User: A tryptophan on a loop of this adenylate kinase, from a hydrothermal vent metagenome, meets several residues of an 80-residue minibinder. How do binder mutations affect the pair?

Target: MNLVDAKKISIVGNSGAGKSTFSRKLGKVLKIEVYAIDKIYWLPGWKLRDQDSFERRHSEWLEKDSWIIEGVGYWREMEKRISESDIVIFLDVPVELCKKRAEIRIKEEIKYPNKNITKGCVYSNVKKLQMETIINFHNSLRPKLVNYLSSINSGKLKIVSDPKELQYES

Starting binder: MDAEAAIRSGLDALRELERRERRRRRGRRRRRRLREIRRLRRWLRQLRRLHRQGAVSSARVPGFMEGFIDMMAALQDDDD

The two are predicted to dock like this:
């Protein structure tokens, strides 16, 4: 299936893969609304949504005529979303590149508090925290995604290994 | 935005998950899942410490919590 004909698109990938940037660019080109799973994790007061509340908000998105939804969220809702997708894009960026991109973001965003902690120790601690999420996705979630995606219609699965290849026909 | 509330909500979710896991049949799977729950709790406590130290701003905590939720998804998609 050609990407330009798709109305319902799921996008999954590691945190350093560039999902958000890729999804926004794709939505602009196709004129399709982009929904991010990370936006429905939270209730007021920064309380995590339970799965029933998540399912209700997620279902509202699925009922629309077109959508791009990026992220994983709860597994059962992801499976439903993928089954209803015209195209599924897996941003399968090598873990080493995800780590490199995350390091760049950490260097840009980290704060060095005026305390008795050296800048190297602060950087190292923040880096470890971020790397753990990237490594966990690669070691734990990615194998489950690959196994599940191998079971869907191969005609709708698109695997992207290099996010610099933001081509609308890939 | 209350970053401490977000982290506390994550810690509460892990406490409930641990209680449910301890009621399950003993074995290798249960030991592994309890070990992963303890690792996630340590991860959240480290995030809280870095936030309290000022190294991670309140505006950045939600991005880290997205990573936490992915780690939870990896753990919880193996329904027993």
């Amino acid at each position: 299936m050609n990407l330009v004909d798709a109305k319902k698109i799921s996008i999954v990938g590691n945190s350093g893969a560039g999902k958000s940037t890729f999804s926004r660019k794709l939505g602009k080109v196709l004129k399709i609304e982009v929904y991010a799973i990370d936006k429905i994790y939270w209730l007021p007061g920064w309380k995590l949504r339970d799965q029933d509340s998540f399912e209700r908000r997620h279902s509202e998105w699925l009922e629309k005529d077109s959508w791009i939804i990026e992220g994983v969220g709860y597994w059962r809702e992801m499976e439903k979303r993928i089954s209803e997708s015209d195209i599924v894009i897996f941003l399968d960026v090598p873990v080493e590149l995800c780590k490199k991109r995350a390091e760049i973001r950490i260097k840009e965003e980290i704060k060095y508090p005026n305390k008795n902690i050296t800048k190297g120790c602060v950087y190292s601690n923040v880096k470890k925290l971020q790397m753990e999420t990237i490594i966990n996705f690669h070691n734990s979630l990615r194998p489950k995604l690959v196994n599940y995606l191998s079971s869907i219609n191969s005609g709708k699965l698109k695997i992207v290994s290099d996010p610099k290849e933001l081509q609308y026909e890939s | 935005m209350d970053a401490e509330a977000a982290i506390r909500s994550g810690l509460d979710a892990l406490r409930e998950l641990e209680r449910r896991e301890r009621r399950r049949r003993r074995g290798r799977r249960r030991r592994r899942r309890l070990r992963e729950i303890r690792r996630l709790r340590r991860w959240l406590r480290q995030l809280r410490r870095l936030h309290r130290q000022g190294a991670v701003s309140s505006a950045r905590v939600p991005g880290f919590m997205e990573g936490f939720i992915d780690m939870m998804a990896a753990l919880q998609d193996d329904d027993d």

Model: That tryptophan is the target's W46. All structures and binding changes here are computed, not measured. Each trial mutates the best design so far and is compared with it.

User: Trial 1 makes L47->K, Q53->P, A55->I and D77->Y. L47 rests on target L129, Q53 grazes P113, A55 hydrogen-bonds to K111 backbone to backbone, and D77 is free.

Model: The modelled interaction gets much weaker. Y77 reaches target W75, but the binder shifts and the K111 bond disappears. Placing charged K47 against greasy L129 and proline in a helix may both cost something.

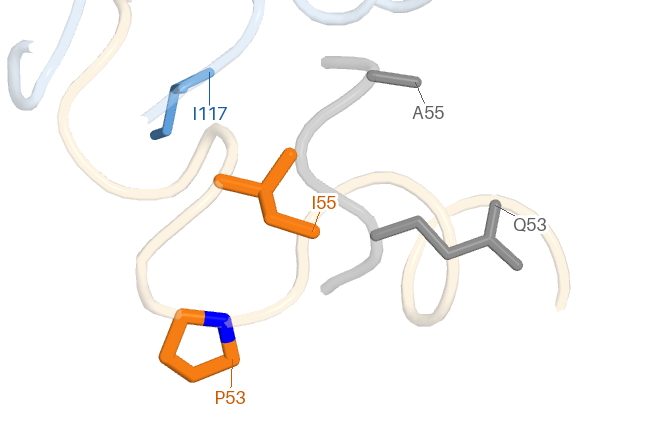
A55->I and Q53->P near target I117, old binder overlaid on the new pose, with old side chains gray, new ones orange and target residues blue. The close-ups each come from a single predicted structure, whose polar contacts are dashed; some don't hold up in repeat predictions, and the text doesn't count them.

User: Trial 2 makes M1->R, R52->N, A55->F and M71->S. M1 touches target W46, R52 nothing, A55 K111, and M71 T133 and N136.

Model: The modelled interaction weakens. F55 covers target P113, I117 and V122, and S71 hydrogen-bonds to N136, but these gains may not repay the lost methionine packing.

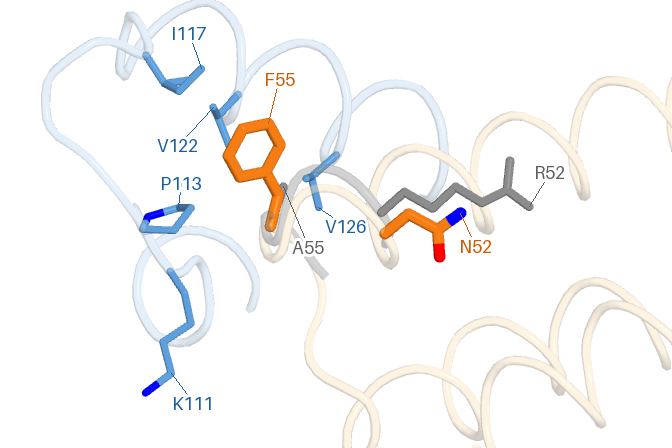
A55->F and R52->N with target K111, P113, I117, V122 and V126.

User: Trial 3 pairs V56->Y with E66->F. V56 lies against target V126, and E66 against the similarly charged D38.

Model: It gets far weaker in the model, with no reliable placement of the binder. The rings may be too bulky, but there are no trustworthy contacts to check.

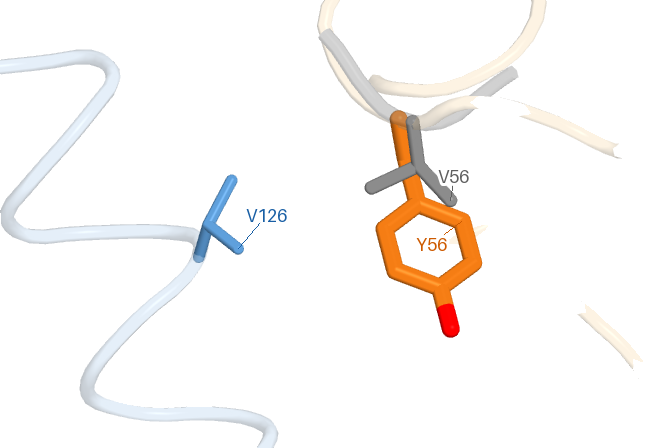
V56->Y near target V126, overlaid on the earlier pose.

User: Trial 4 makes G10->A and R39->F. G10 brushes target L48, while R39 has no lasting partner.

Model: The modelled interaction gets stronger, and both mutations carry forward. F39 settles against target E132, and binder F68 gains W42. The ring may extend the packing surface while alanine steadies the first helix, though their effects cannot be separated.

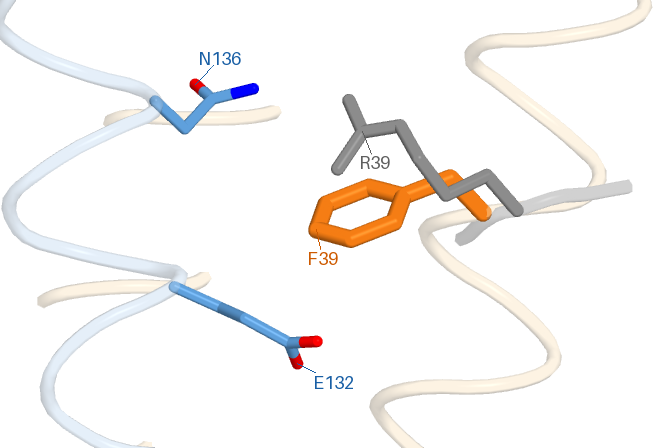
R39->F with target E132 and N136.

User: Trial 5 makes E66->R and I69->P in the third helix. E66 adjoins target D38, and I69 touches D38, Y41 and W42.

Model: A much weaker modelled interaction results. R66 only skims target D38, forming no salt bridge, and P69 keeps just Y41. Reversing the charge apparently buys no useful pairing, though neither mutation is isolated.

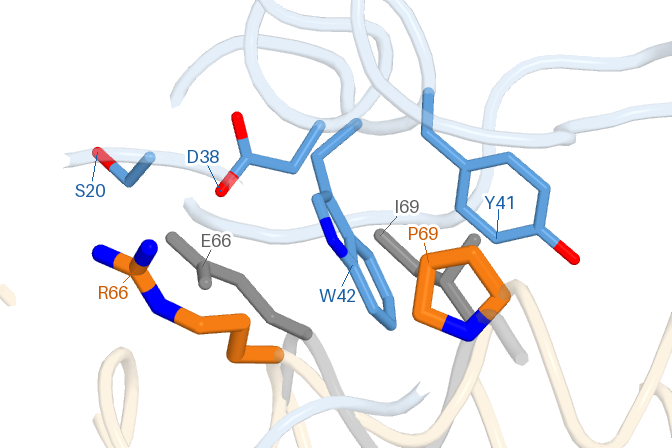
I69->P and E66->R with target S20, D38, Y41 and W42.

User: Trial 6 makes W43->F and D70->S. W43 touches target L129, E132 and T133, hydrogen-bonding to L129's backbone. D70 meets F137 and L141.

Model: The modelled interaction weakens sharply. F43 loses E132 and the hydrogen bond, having no ring NH to donate, and S70 hardly reaches its neighbours. Both losses probably matter.

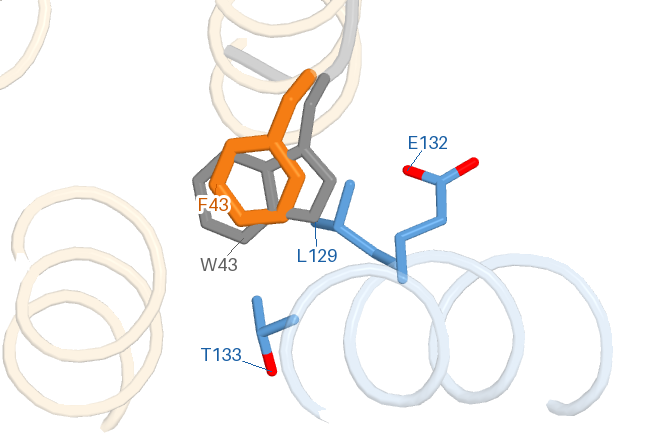
W43->F with target L129, E132 and T133.

User: Trial 7 makes F39->Y, R42->L, L50->I and F68->L. F39 touches target E132, R42 nothing, L50 N125 and V126, and F68 W42.

Model: It becomes much weaker in the model. Y39 hydrogen-bonds to target E132 and I50 adds L129, but L68 leaves W42 and the binder moves. Losing that aromatic pairing may contribute.

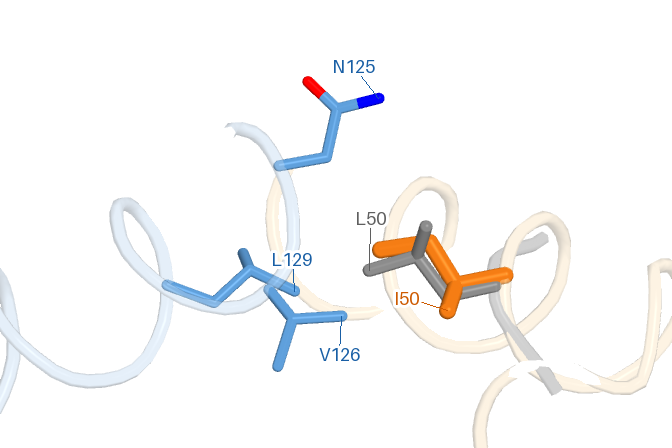
L50->I with target N125, V126 and L129.

User: Trial 8 makes D2->Y, F39->K, Q53->K and I69->V. D2 grazes target W46, F39 touches E132, Q53 I117, and I69 D38, Y41 and W42.

Model: The modelled interaction gets weaker. Y2 lies against target W46, but neither lysine finds a partner and V69 loses D38. Near E132, a ring seems more useful than an opposite charge.

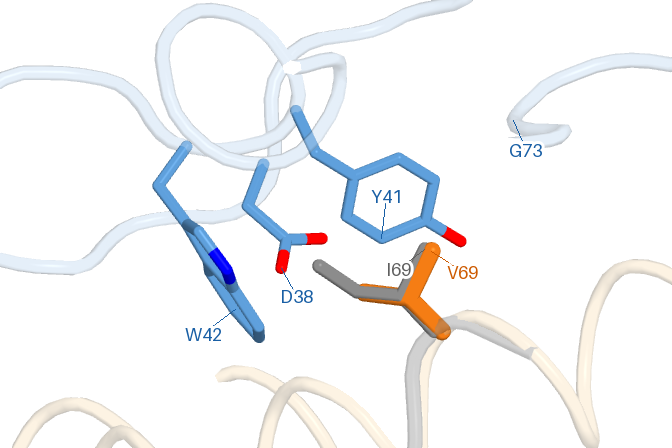
I69->V with target D38, Y41, W42 and G73.

User: Trial 9 makes L75->V and D77->A. L75 brushes target K144, and D77 is free.

Model: The modelled interaction holds about level, so neither is kept. V75 loses contact while A77 meets target W75 and K144, suggesting tolerant positions or offsetting effects.

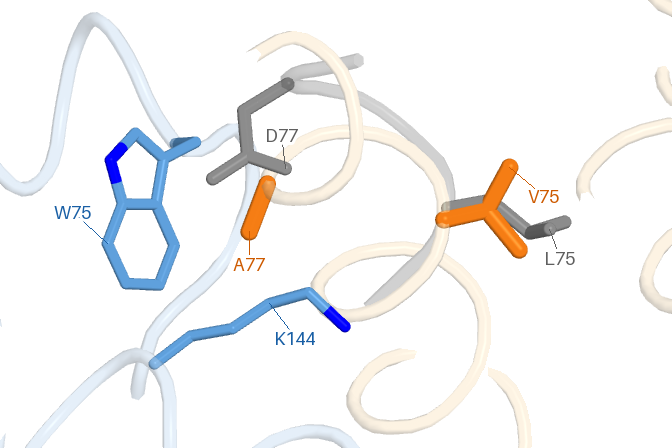
D77->A and L75->V with target W75 and K144.

User: Trial 10 makes S9->N, R49->F, V56->A and E66->Q. S9 hydrogen-bonds to target L48's backbone, R49 is free, V56 touches V126, and E66 D38.

Model: The result is a weaker modelled interaction. N9 bonds to target G45's backbone instead, A56 loses V126, and Q66 only grazes D38. Lost packing may outweigh any relief from repulsion.

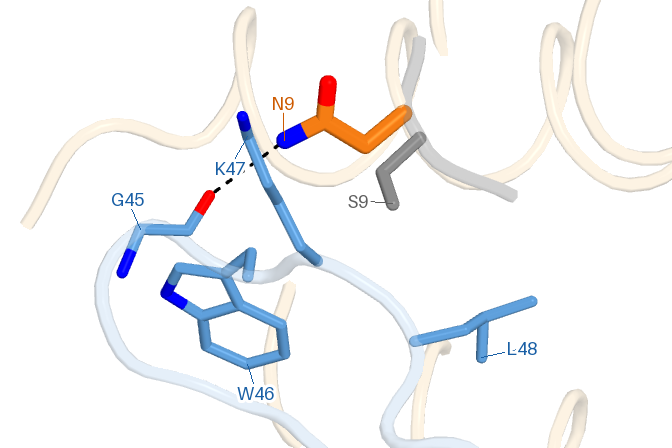
S9->N with target G45, W46, K47 and L48.

User: Trial 11 makes R42->Q and Q53->E. R42 is free, and Q53 rests on target I117.

Model: The modelled interaction hardly changes, and neither stays. Q42 remains free and E53 skims target P113, so both positions look peripheral.

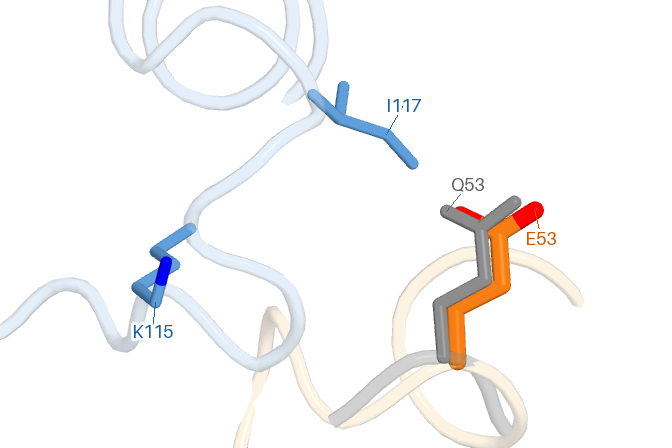
Q53->E with target K115 and I117.

User: Trial 12 makes D2->N, R42->T, R49->K and D70->W. D2 grazes target W46, both arginines are free, and D70 touches F137 and L141.

Model: It gets far weaker in the model. W70 adds target N136, but binder F68 loses W42 and I69 loses D38. The large ring may displace the third helix.

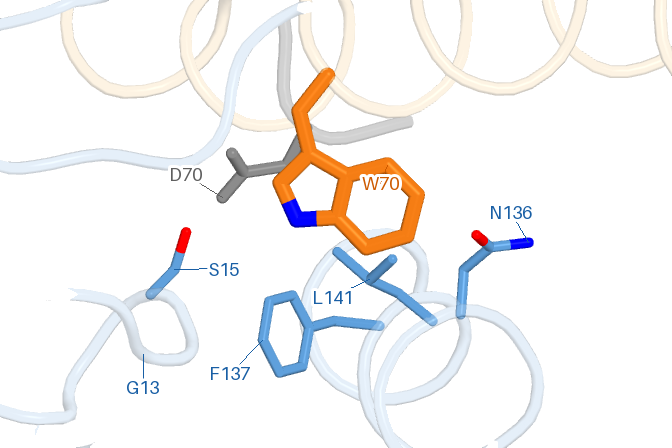
D70->W with target G13, S15, N136, F137 and L141.

User: Trial 13 makes R60->D and Q76->E. R60 forms a salt bridge with target E109. Q76 touches Y74 and hydrogen-bonds to the backbones of G73 and W75.

Model: The modelled interaction stays about the same, so neither is retained. D60 faces a like charge, while E76 trades target G73 for a backbone bond to K144. The salt bridge may be dispensable, or E76 may compensate.

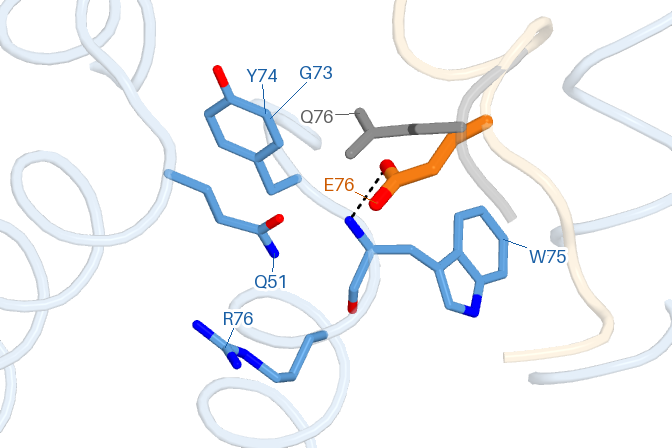
Q76->E with target Q51, G73, Y74, W75 and R76.

User: Trial 14 makes Q46->R, G67->H, I69->P and Q76->E. Q46 touches target L129, G67 grazes T133, I69 meets D38, Y41 and W42, and Q76 G73 through W75.

Model: The modelled interaction weakens. R46 pairs with target E132 but approaches positive K128, and H67 presses against S15 and T133. Repulsion or crowding could be responsible.

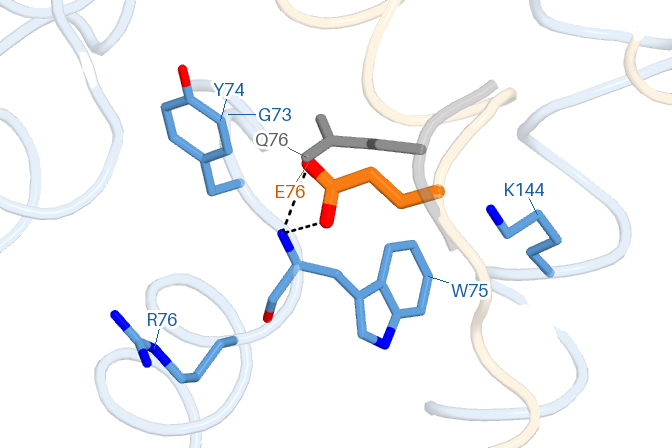
Q76->E with target G73, Y74, W75, R76 and K144.

User: Trial 15 makes F39->Y, L50->M, E66->D and A73->S. F39 touches target E132, L50 N125 and V126, E66 D38, and A73 V72 and L141.

Model: It comes out weaker in the model. Y39 and S73 hydrogen-bond to target E132 and G73 but give up packing on E132 and V72, and binder F68 loses W42. The polar bonds may be poor replacements.

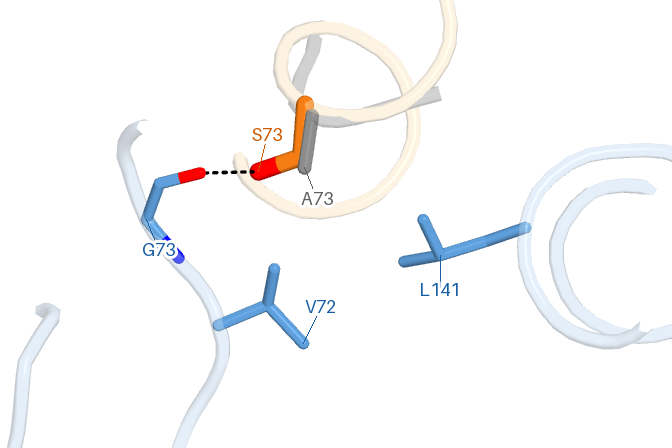
A73->S with target V72, G73 and L141.

User: Trial 16 makes W43->Y and M71->Q. W43 holds target L129, E132 and T133, while M71 touches T133 and N136.

Model: The modelled interaction gets much weaker. Q71 hydrogen-bonds to target T133 and N136, but the binder shifts, and Y43 loses E132 and the L129 backbone bond. As with phenylalanine, a smaller ring seems unable to replace tryptophan.

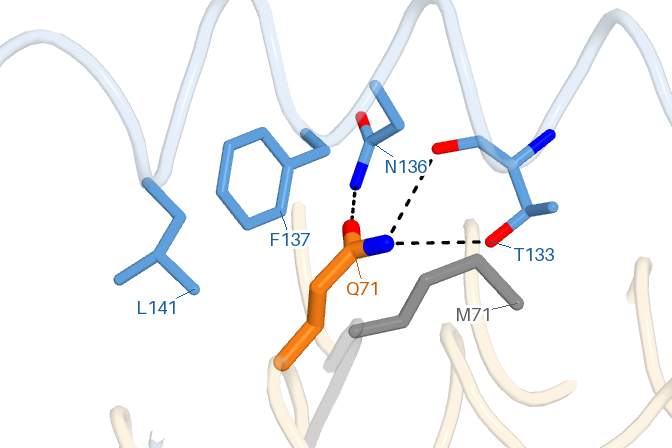
M71->Q with target T133, N136, F137 and L141.

User: Trial 17 makes V56->I, P62->L, I69->P and Q76->E. V56 touches target V126, P62 W46, I69 D38, Y41 and W42, and Q76 G73 through W75.

Model: The modelled interaction strengthens, and all four carry forward. L62 lies on target W46, P69 on D38 and Y41, and E76 on Y74 and W75, while I56 only brushes V126. Leucine may cover W46 better. P69 and E76 also appeared together in a weaker variant, so their value seems to depend on the accompanying mutations.

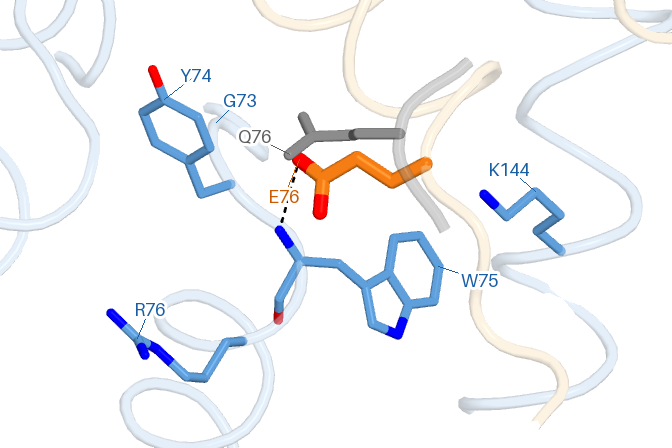
Q76->E with target G73, Y74, W75, R76 and K144.

User: Trial 18 makes E36->P, R49->H, A73->I and D78->G. E36 hydrogen-bonds to target N136 and S140, R49 grazes N125, A73 meets V72, L141 and K144, and D78 brushes K144.

Model: The modelled interaction becomes far weaker, with no dependable arrangement. Proline might disrupt the second helix, or isoleucine overfill its site, but neither can be confirmed.

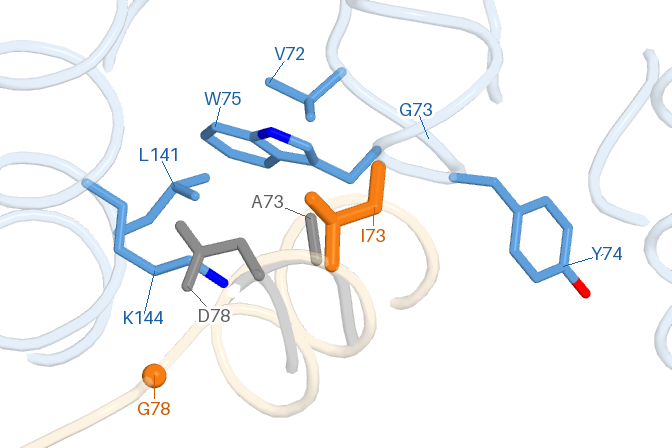
A73->I and D78->G with target V72, G73, Y74, W75, L141 and K144, overlaid on the earlier pose.

User: Which design is best overall, and what does this target want?

Model: Trial 17's design, carrying G10->A, R39->F, V56->I, P62->L, I69->P and Q76->E, has a confidently modelled interface and stronger predicted binding than the start.

Final binder: MDAEAAIRSALDALRELERRERRRRRGRRRRRRLREIRFLRRWLRQLRRLHRQGAISSARVLGFMEGFPDMMAALEDDDD

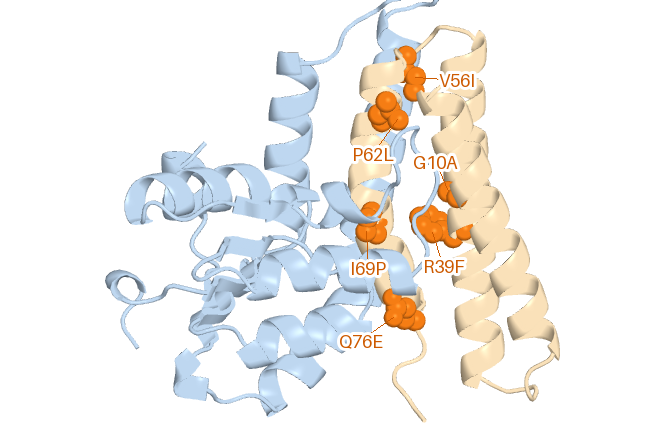
The final complex, target pale blue and binder pale orange, with mutated side chains as orange spheres.

The predictions favor nonpolar cover for the target's aromatic patch: binder L62 and M65 on W46, F68 on Y41 and W42, and P69 beside Y41. Along the target's helix from L129 to L141, they favor W43 with its hydrogen-bonding ring NH, phenylalanine at 39, F64, methionine at 71 and a small A73. Binder S9, E36, D70 and E76 supply polar links, including D70's salt bridge with target K19.

They disfavor smaller rings at binder position 43, bulk at 70 and exchanging packing for polar bonds. Binder E66 sits beside acidic target D38, yet no variant replacing it improves the prediction. Since mutations always came in groups, each single-position preference remains an inference.